Tuning a minibinder against DarP

The binder covers a helical surface of DarP, the dual-action ribosomal maturation protein from Pseudomonadota, where a phenylalanine and a leucine sit among polar and charged side chains, many of them basic. The structures here are computed, and every statement about binding likewise rests on calculation rather than experiment.

Target sequence: MRQEQIYEDDVDENGYRGPSKSQLKREQNALQDLGREMTKLGDEQLKRIGLPDEVLVEIVEFRRMRSFGAQRRQLQLIGKKMRNMDPVAVREAIDRVTGESRAAVALLHRCETLRDQMLAGDEALTKFISEHPEADIPRLRTLVRTARKEREAQKPPKSARELYRYLHDLLEEPISLFAEDDENEE

Starting binder, 91 residues: SEEEELQEFFDFVAEEAAERTADYADEPEVKEMAAALKRLKAEPTPERSRAALAAVRRVSEEFGIDLSFALDALLDRLEELGLISPSDREQ

Backbone model:
């Protein structure tokens, strides 16, 4: 069993032993890896994470670099600017934004399916109303009736599009990004 | 020049791999990775390309170290140079 040796220069102002030199390097590497993952995200995903501007700028700049050496130096810079960020919180934010993208597609398909089922018959509408008492039931009934009428008349499906948007707005859940350390450190 | 650029590329890959594996620098597998990368830099051949890729993958798997930045860069450049095939890439 091998134990890392801790020297006096690793002790903080309270006499508490801080992380070893090797541990600090591993933590910095972890931040660089998270930064590299973020260079692969879309612009909307990056914006939802809520990165400090000084970090976001360098991630965007990485995308313009064409050589490995330049990219490597840029990742080192990104990791340095992320030094005070919590890697667990960053990991969770990345996972939430990427998982949210799959959830957003699933919500889109759910709303399309619900709309189509409501236009096809009354069972889906009745079930939805029983499950969602918060819905504007008179509006929902009117949208369904009008959308069926537009379909029968082969008119542009204005009400069907409005029905989809109403369902999407009703069923959408907001995301939240929480940074607890800011409250404790001030 | 292209030759100078390629030499710098191999240097940066070796630096990245060495930096990520610094805690394990004395391990035989890490020493072999460094040697394989050095041999590849000296003379880029298909045999040395496969050996270097295998050495990097071995270290990554055996020590649980993320070497994907170096590995991806190496794979892309070696394929561009015609030194590996798509099947070599999949290993």
């Amino acid at each position: 069993m091998r134990q890392e040796q801790i020297y006096e220069d690793d002790v903080d102002e309270n006499g508490y032993r801080g992380p070893s030199k090797s541990q600090l390097k591993r933590e910095q590497n972890a931040l660089q890896d998270l930064g590299r993952e973020m260079t692969k995200l879309g612009d909307e995903q990056l914006k939802r994470i809520g990165l400090p501007d000084e970090v976001l700028v360098e991630i965007v700049e990485f995308r313009r670099m064409r050589s490995f050496g330049a990219q490597r130096r840029q990742l080192q810079l990104i990791g340095k600017k992320m030094r005070n960020m919590d890697p667990v919180a960053v990991r969770e934010a990345i996972d939430r934004v990427t998982g949210e993208s799959r959830a957003a597609v699933a919500l889109l398909h759910r709303c399309e399916t619900l709309r189509d089922q409501m236009l096809a018959g009354d069972e889906a509408l009745t079930k939805f109303i029983s499950e969602h008492p918060e819905a504007d039931i008179p509006r929902l009934r009117t949208l369904v009736r009008t959308a069926r009428k537009e379909r029968e008349a082969q008119k542009p499906p204005k009400s069907a599009r409005e029905l989809y948007r109403y369902l999407h707005d009703l069923l959408e859940e907001p995301i939240s990004l929480f940074a607890e350390d800011d409250e404790n450190e001030e | 020049s292209e030759e100078e650029e390629l030499q710098e590329f191999f240097d940066f890959v070796a630096e990245e791999a060495a930096e990520r594996t610094a805690d394990y620098a004395d391990e035989p597998e890490v020493k072999e990775m460094a040697a394989a990368l050095k041999r590849l830099k000296a003379e880029p051949t298909p045999e040395r390309s496969r050996a270097a890729l295998a050495a990097v993958r071995r270290v990554s798997e055996e020590f649980g170290i993320d070497l994907s930045f170096a590995l991806d860069a190496l794979l892309d450049r070696l394929e561009e140079l015609g030194l590996i095939s798509p099947s070599d890439r999949e290993q």

The binder makes contact through helix 1, helix 4 and loop residues. Each variant is built on, and compared with, the best design so far, called the reference. Mutations always refer to the binder.

1. One would expect Glu15Tyr + Asp23Leu to bind far more weakly than the starting design. In the reference, Glu15 on helix 1 forms a salt bridge with target Arg72, and loop residue Asp23 forms another with target Arg26. Neither replacement is charged, so losing both bridges is a plausible cause, although the variant cannot be placed reliably on the target.

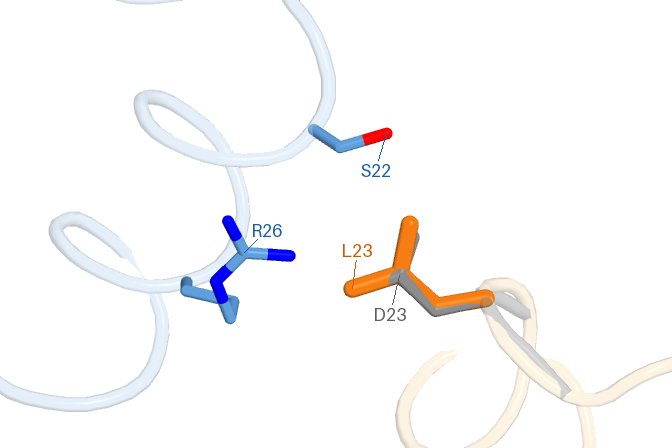
Asp23Leu overlaid on the earlier pose near target Ser22 and Arg26, with the old side chain gray, the new one orange and target residues blue. Only one of the repeated predictions is pictured each time, with dashes for its possible hydrogen bonds; the text counts only contacts that most of the models share.

2. With Ala70Val + Ala73Arg, predicted binding is greatly diminished. Both alanines lie on helix 4, where Ala73 rests against target Phe68 and Ala70 only grazes it. No dependable binding mode emerges. Larger side chains may crowd the aromatic ring, but the two effects cannot be separated.

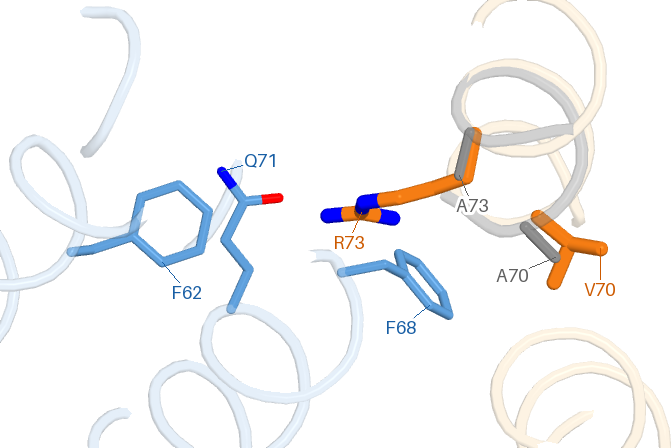
Ala70Val + Ala73Arg superimposed on the earlier pose, with target Phe62, Phe68 and Gln71.

3. The affinity of Glu16Asp + Arg20Lys is estimated to be far lower than that of the reference. On helix 1, Glu16 lies against target Phe68 and Arg72 and pairs with the latter's charge, while Arg20 touches target Asn29 and bridges to Asp33. The new contacts are uncertain, but both mutations conserve charge, suggesting that reach or shape matters at one or both sites.

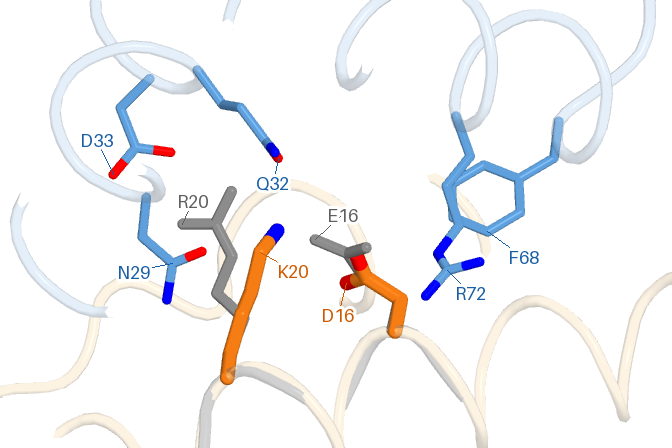
Glu16Asp + Arg20Lys on the earlier pose, with target Asn29, Asp33, Phe68 and Arg72.

4. The modelled interaction of Arg20Pro + Ala70Arg loses a great deal of strength against the reference, and its geometry is unresolved. Proline cannot replace the salt bridge from Arg20 to target Asp33 and may distort helix 1. Arginine at position 70 also brings bulk and charge to a spot beside target Phe68, so either mutation could be responsible.

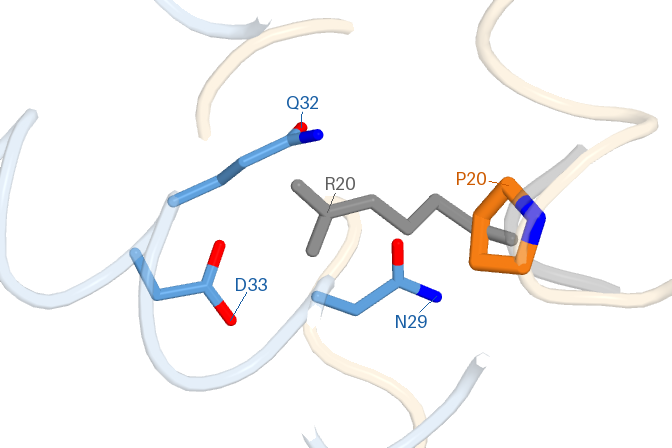
Arg20Pro laid over the earlier pose, beside target Asn29, Gln32 and Asp33.

5. For Arg20His + Asp23Ser, the computed binding verdict is strongly unfavorable. The original residues pair with target Asp33 and Arg26, respectively. A mostly neutral histidine and a small serine would probably sustain neither salt bridge, though there is no trustworthy pose to check. The starting design remains the reference.

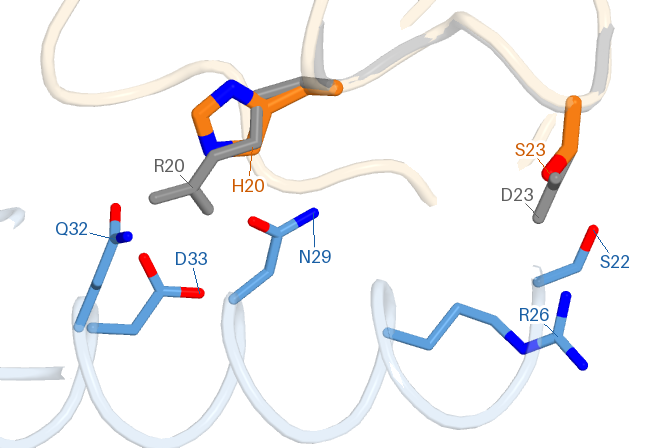
Arg20His + Asp23Ser on the earlier pose, with target Ser22, Arg26, Asn29 and Asp33.

6. One would expect Phe12Asp to bind far more tightly than the reference. This helix 1 position sits against target Phe68 and Gly69 both before and after, and the aspartate makes no salt bridge, so contacts alone do not explain the gain. An added negative charge may simply suit this basic surface. Phe12Asp is carried forward.

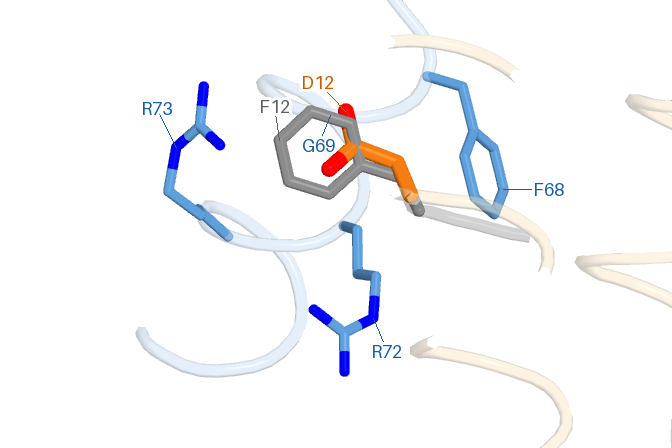
Phe12Asp with target Phe68, Gly69, Arg72 and Arg73.

7. With Phe9Val + Glu19Arg, predicted binding is sharply diminished. In the reference's helix 1, Phe9 leans on target Phe68, and Glu19 bridges target Lys25 and Arg72. The variant has no convincing placement. Valine presumably covers less of the ring, while arginine would face two like charges.

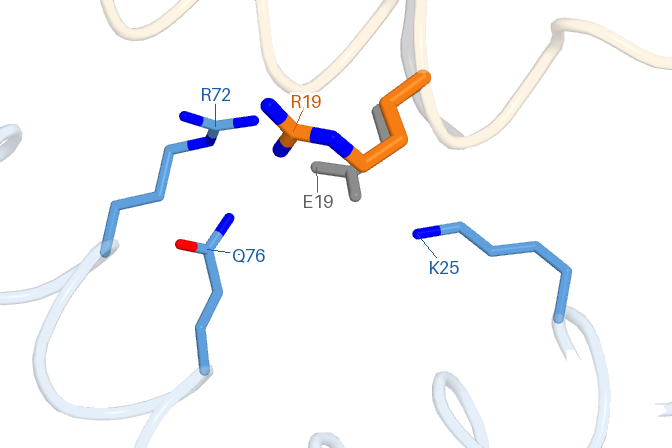
Glu19Arg overlaid on the earlier pose, with target Lys25, Arg72 and Gln76.

8. The affinity of Glu16Gly + Asp23Glu is estimated to be far below that of the reference. Glycine gives up the contact with target Phe68 and the salt bridge to Arg72, which it now scarcely reaches. Glu23 keeps the bridge to target Arg26 and adds contact with Ser22. That points to position 16 as the likelier cause, and glycine may also destabilize the helix.

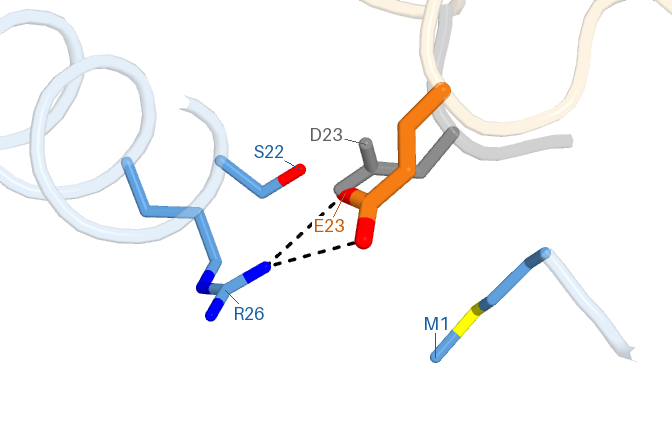
Asp23Glu with target Met1, Ser22 and Arg26.

9. The modelled interaction of Val13Ile keeps roughly the strength of the reference. Either side chain meets target Phe68 from helix 1, so the extra carbon seems to be accommodated without adding much. Val13 stays.

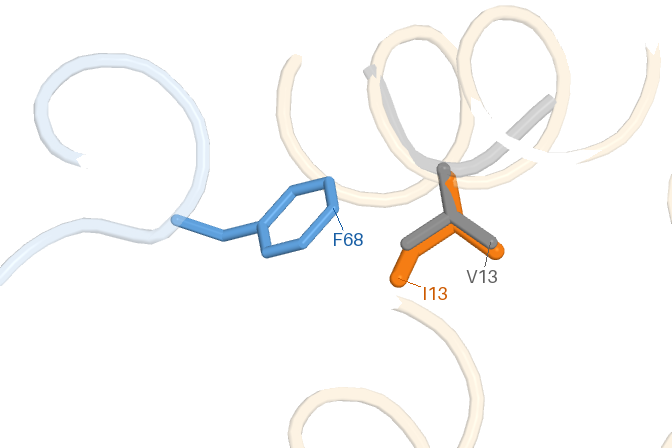
Val13Ile beside target Phe68.

10. For Glu15Ala + Ala73Leu, the predicted verdict is strongly unfavorable. Alanine removes the carboxylate that pairs with target Arg72, and leucine adds bulk where Ala73 meets target Phe68. Crowding would fit variant 2 as well, but with the pose uncertain, the lost salt bridge is an equally reasonable explanation.

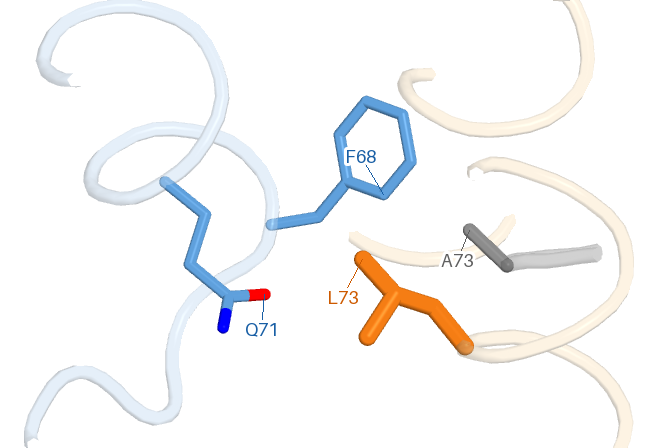
Ala73Leu with target Phe68 and Gln71.

11. One would expect Asp72Tyr + Ala73Tyr to bind far more weakly than the reference. On helix 4, binder Asp72 normally bridges to target Arg36, next to the contact between Ala73 and target Phe68. No reliable complex is obtained. The tyrosines remove a complementary charge and may be too large for the space.

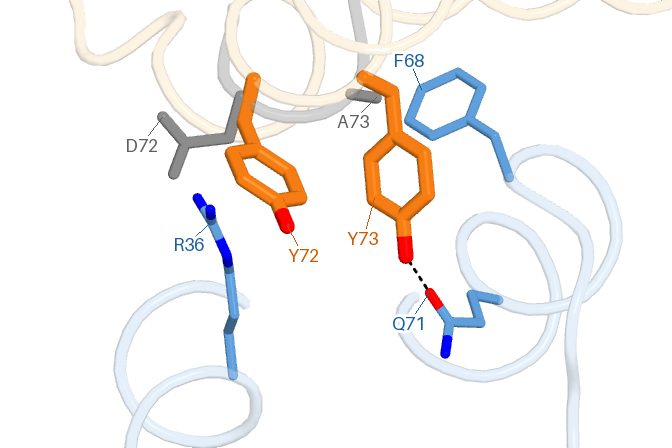
Asp72Tyr + Ala73Tyr with target Arg36, Phe68 and Gln71.

12. With Asp23Thr, computed binding is diminished. The loop loses its salt bridge to target Arg26, and threonine only brushes target Ser22. Because this mutation comes alone, it is more direct evidence that an acid is useful here.

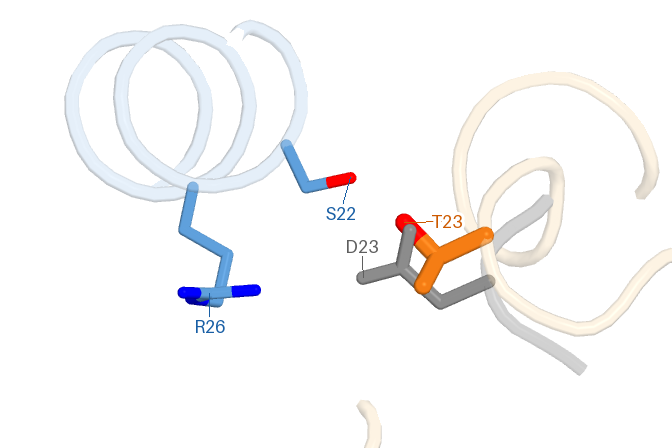
Asp23Thr with target Ser22 and Arg26.

13. The affinity of Asp66Asn + Asp72Glu is estimated to be higher than that of the reference. Loop residue Asp66 sits close to the like charge of target Asp33, and asparagine replaces that likely repulsion with a hydrogen bond. Binder Glu72 keeps the bridge to target Arg36 and adds one to Lys40. Either change could help, and both are carried forward.

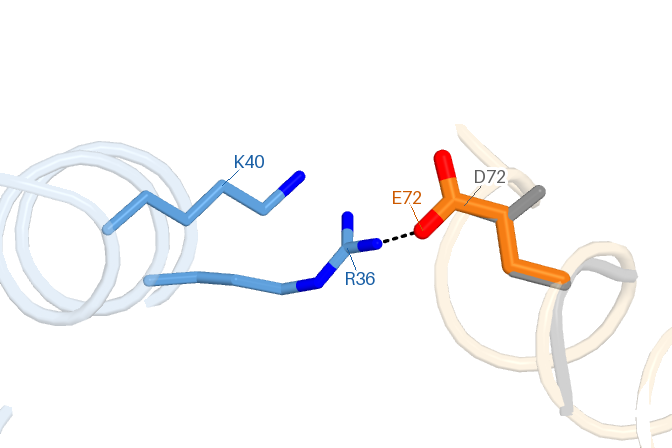
Asp72Glu with target Arg36 and Lys40.

14. The modelled interaction of Glu19Asp + Gly64Arg gains strength over the updated reference. Asp19 bridges target Lys25 and Arg72 just as glutamate does, and loop position 64 makes no persistent target contact as either residue. The contacts therefore leave the gain unexplained. Both mutations join the reference.

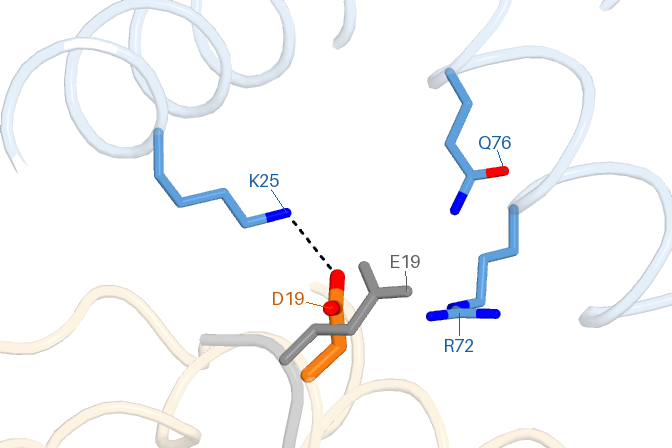
Glu19Asp with target Lys25, Arg72 and Gln76.

15. For Glu16Tyr + Glu72Asp, the computed verdict is neutral. Tyr16 still lies against target Phe68 and Arg72 but has no salt bridge. Binder Asp72 holds both target Arg36 and Lys40, so the second bridge does not appear to require glutamate. Elsewhere, the Asp19 backbone gains a hydrogen bond to target Lys25, Arg20 gains one to target Gln32, and Asn66 settles against target Asp33, perhaps offsetting the lost bridge. Neither mutation is kept.

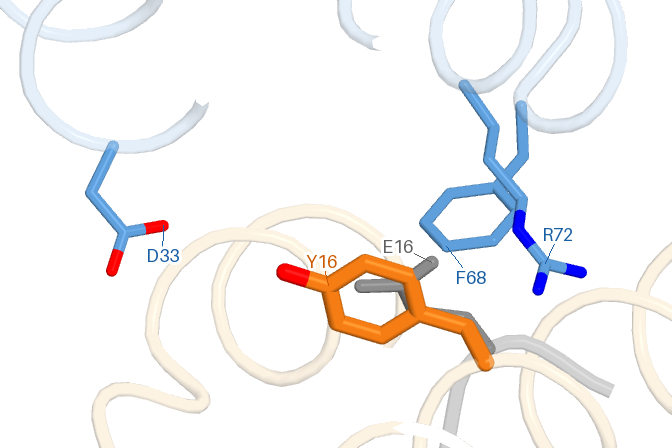
Glu16Tyr with target Asp33, Phe68 and Arg72.

The best design overall is variant 14, which carries Phe12Asp + Glu19Asp + Gly64Arg + Asp66Asn + Asp72Glu. It has a confidently modelled interface and is predicted to bind far better than the start.

Final sequence: SEEEELQEFFDDVAEEAADRTADYADEPEVKEMAAALKRLKAEPTPERSRAALAAVRRVSEEFRINLSFALEALLDRLEELGLISPSDREQ

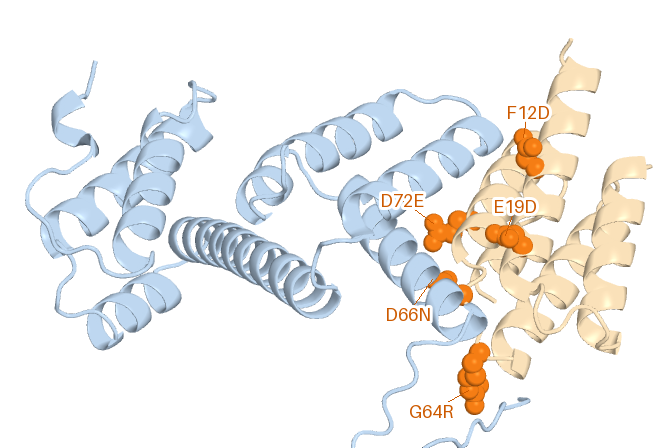
The whole final complex, with the target pale blue, the binder pale orange and side chains that differ from the start as orange spheres.

The predictions favor a binder that surrounds target Phe68 and matches the charges around it. Binder Phe9, Asp12, Val13, Glu16, Phe69 and Ala73 all meet that residue. Phe69 also touches target Arg36, Gln71, Arg72 and Leu75, and binder Ser68 hydrogen-bonds to Arg36, though neither is tested by mutation. Aspartate over phenylalanine at position 12 is the clearest single gain. Position 13 accepts valine or isoleucine, and position 16 seems to need enough side chain to reach target Phe68 and Arg72.

Around this center, the predictions favor acids at binder positions 15 and 19 for target Arg72 and Lys25, and at binder position 72 for target Arg36 and Lys40. Arg20 and a neutral Asn66 suit target Asp33. Asp23 is also worth keeping, although its salt bridge is not among the final model's contacts. The changes to avoid are removing or reversing the charges at 15, 19, 23 and 72, shrinking residues 9 or 16, replacing Arg20, and enlarging Ala70 or Ala73. Most of those cautions come from paired mutations, so the cost of each alone remains uncertain.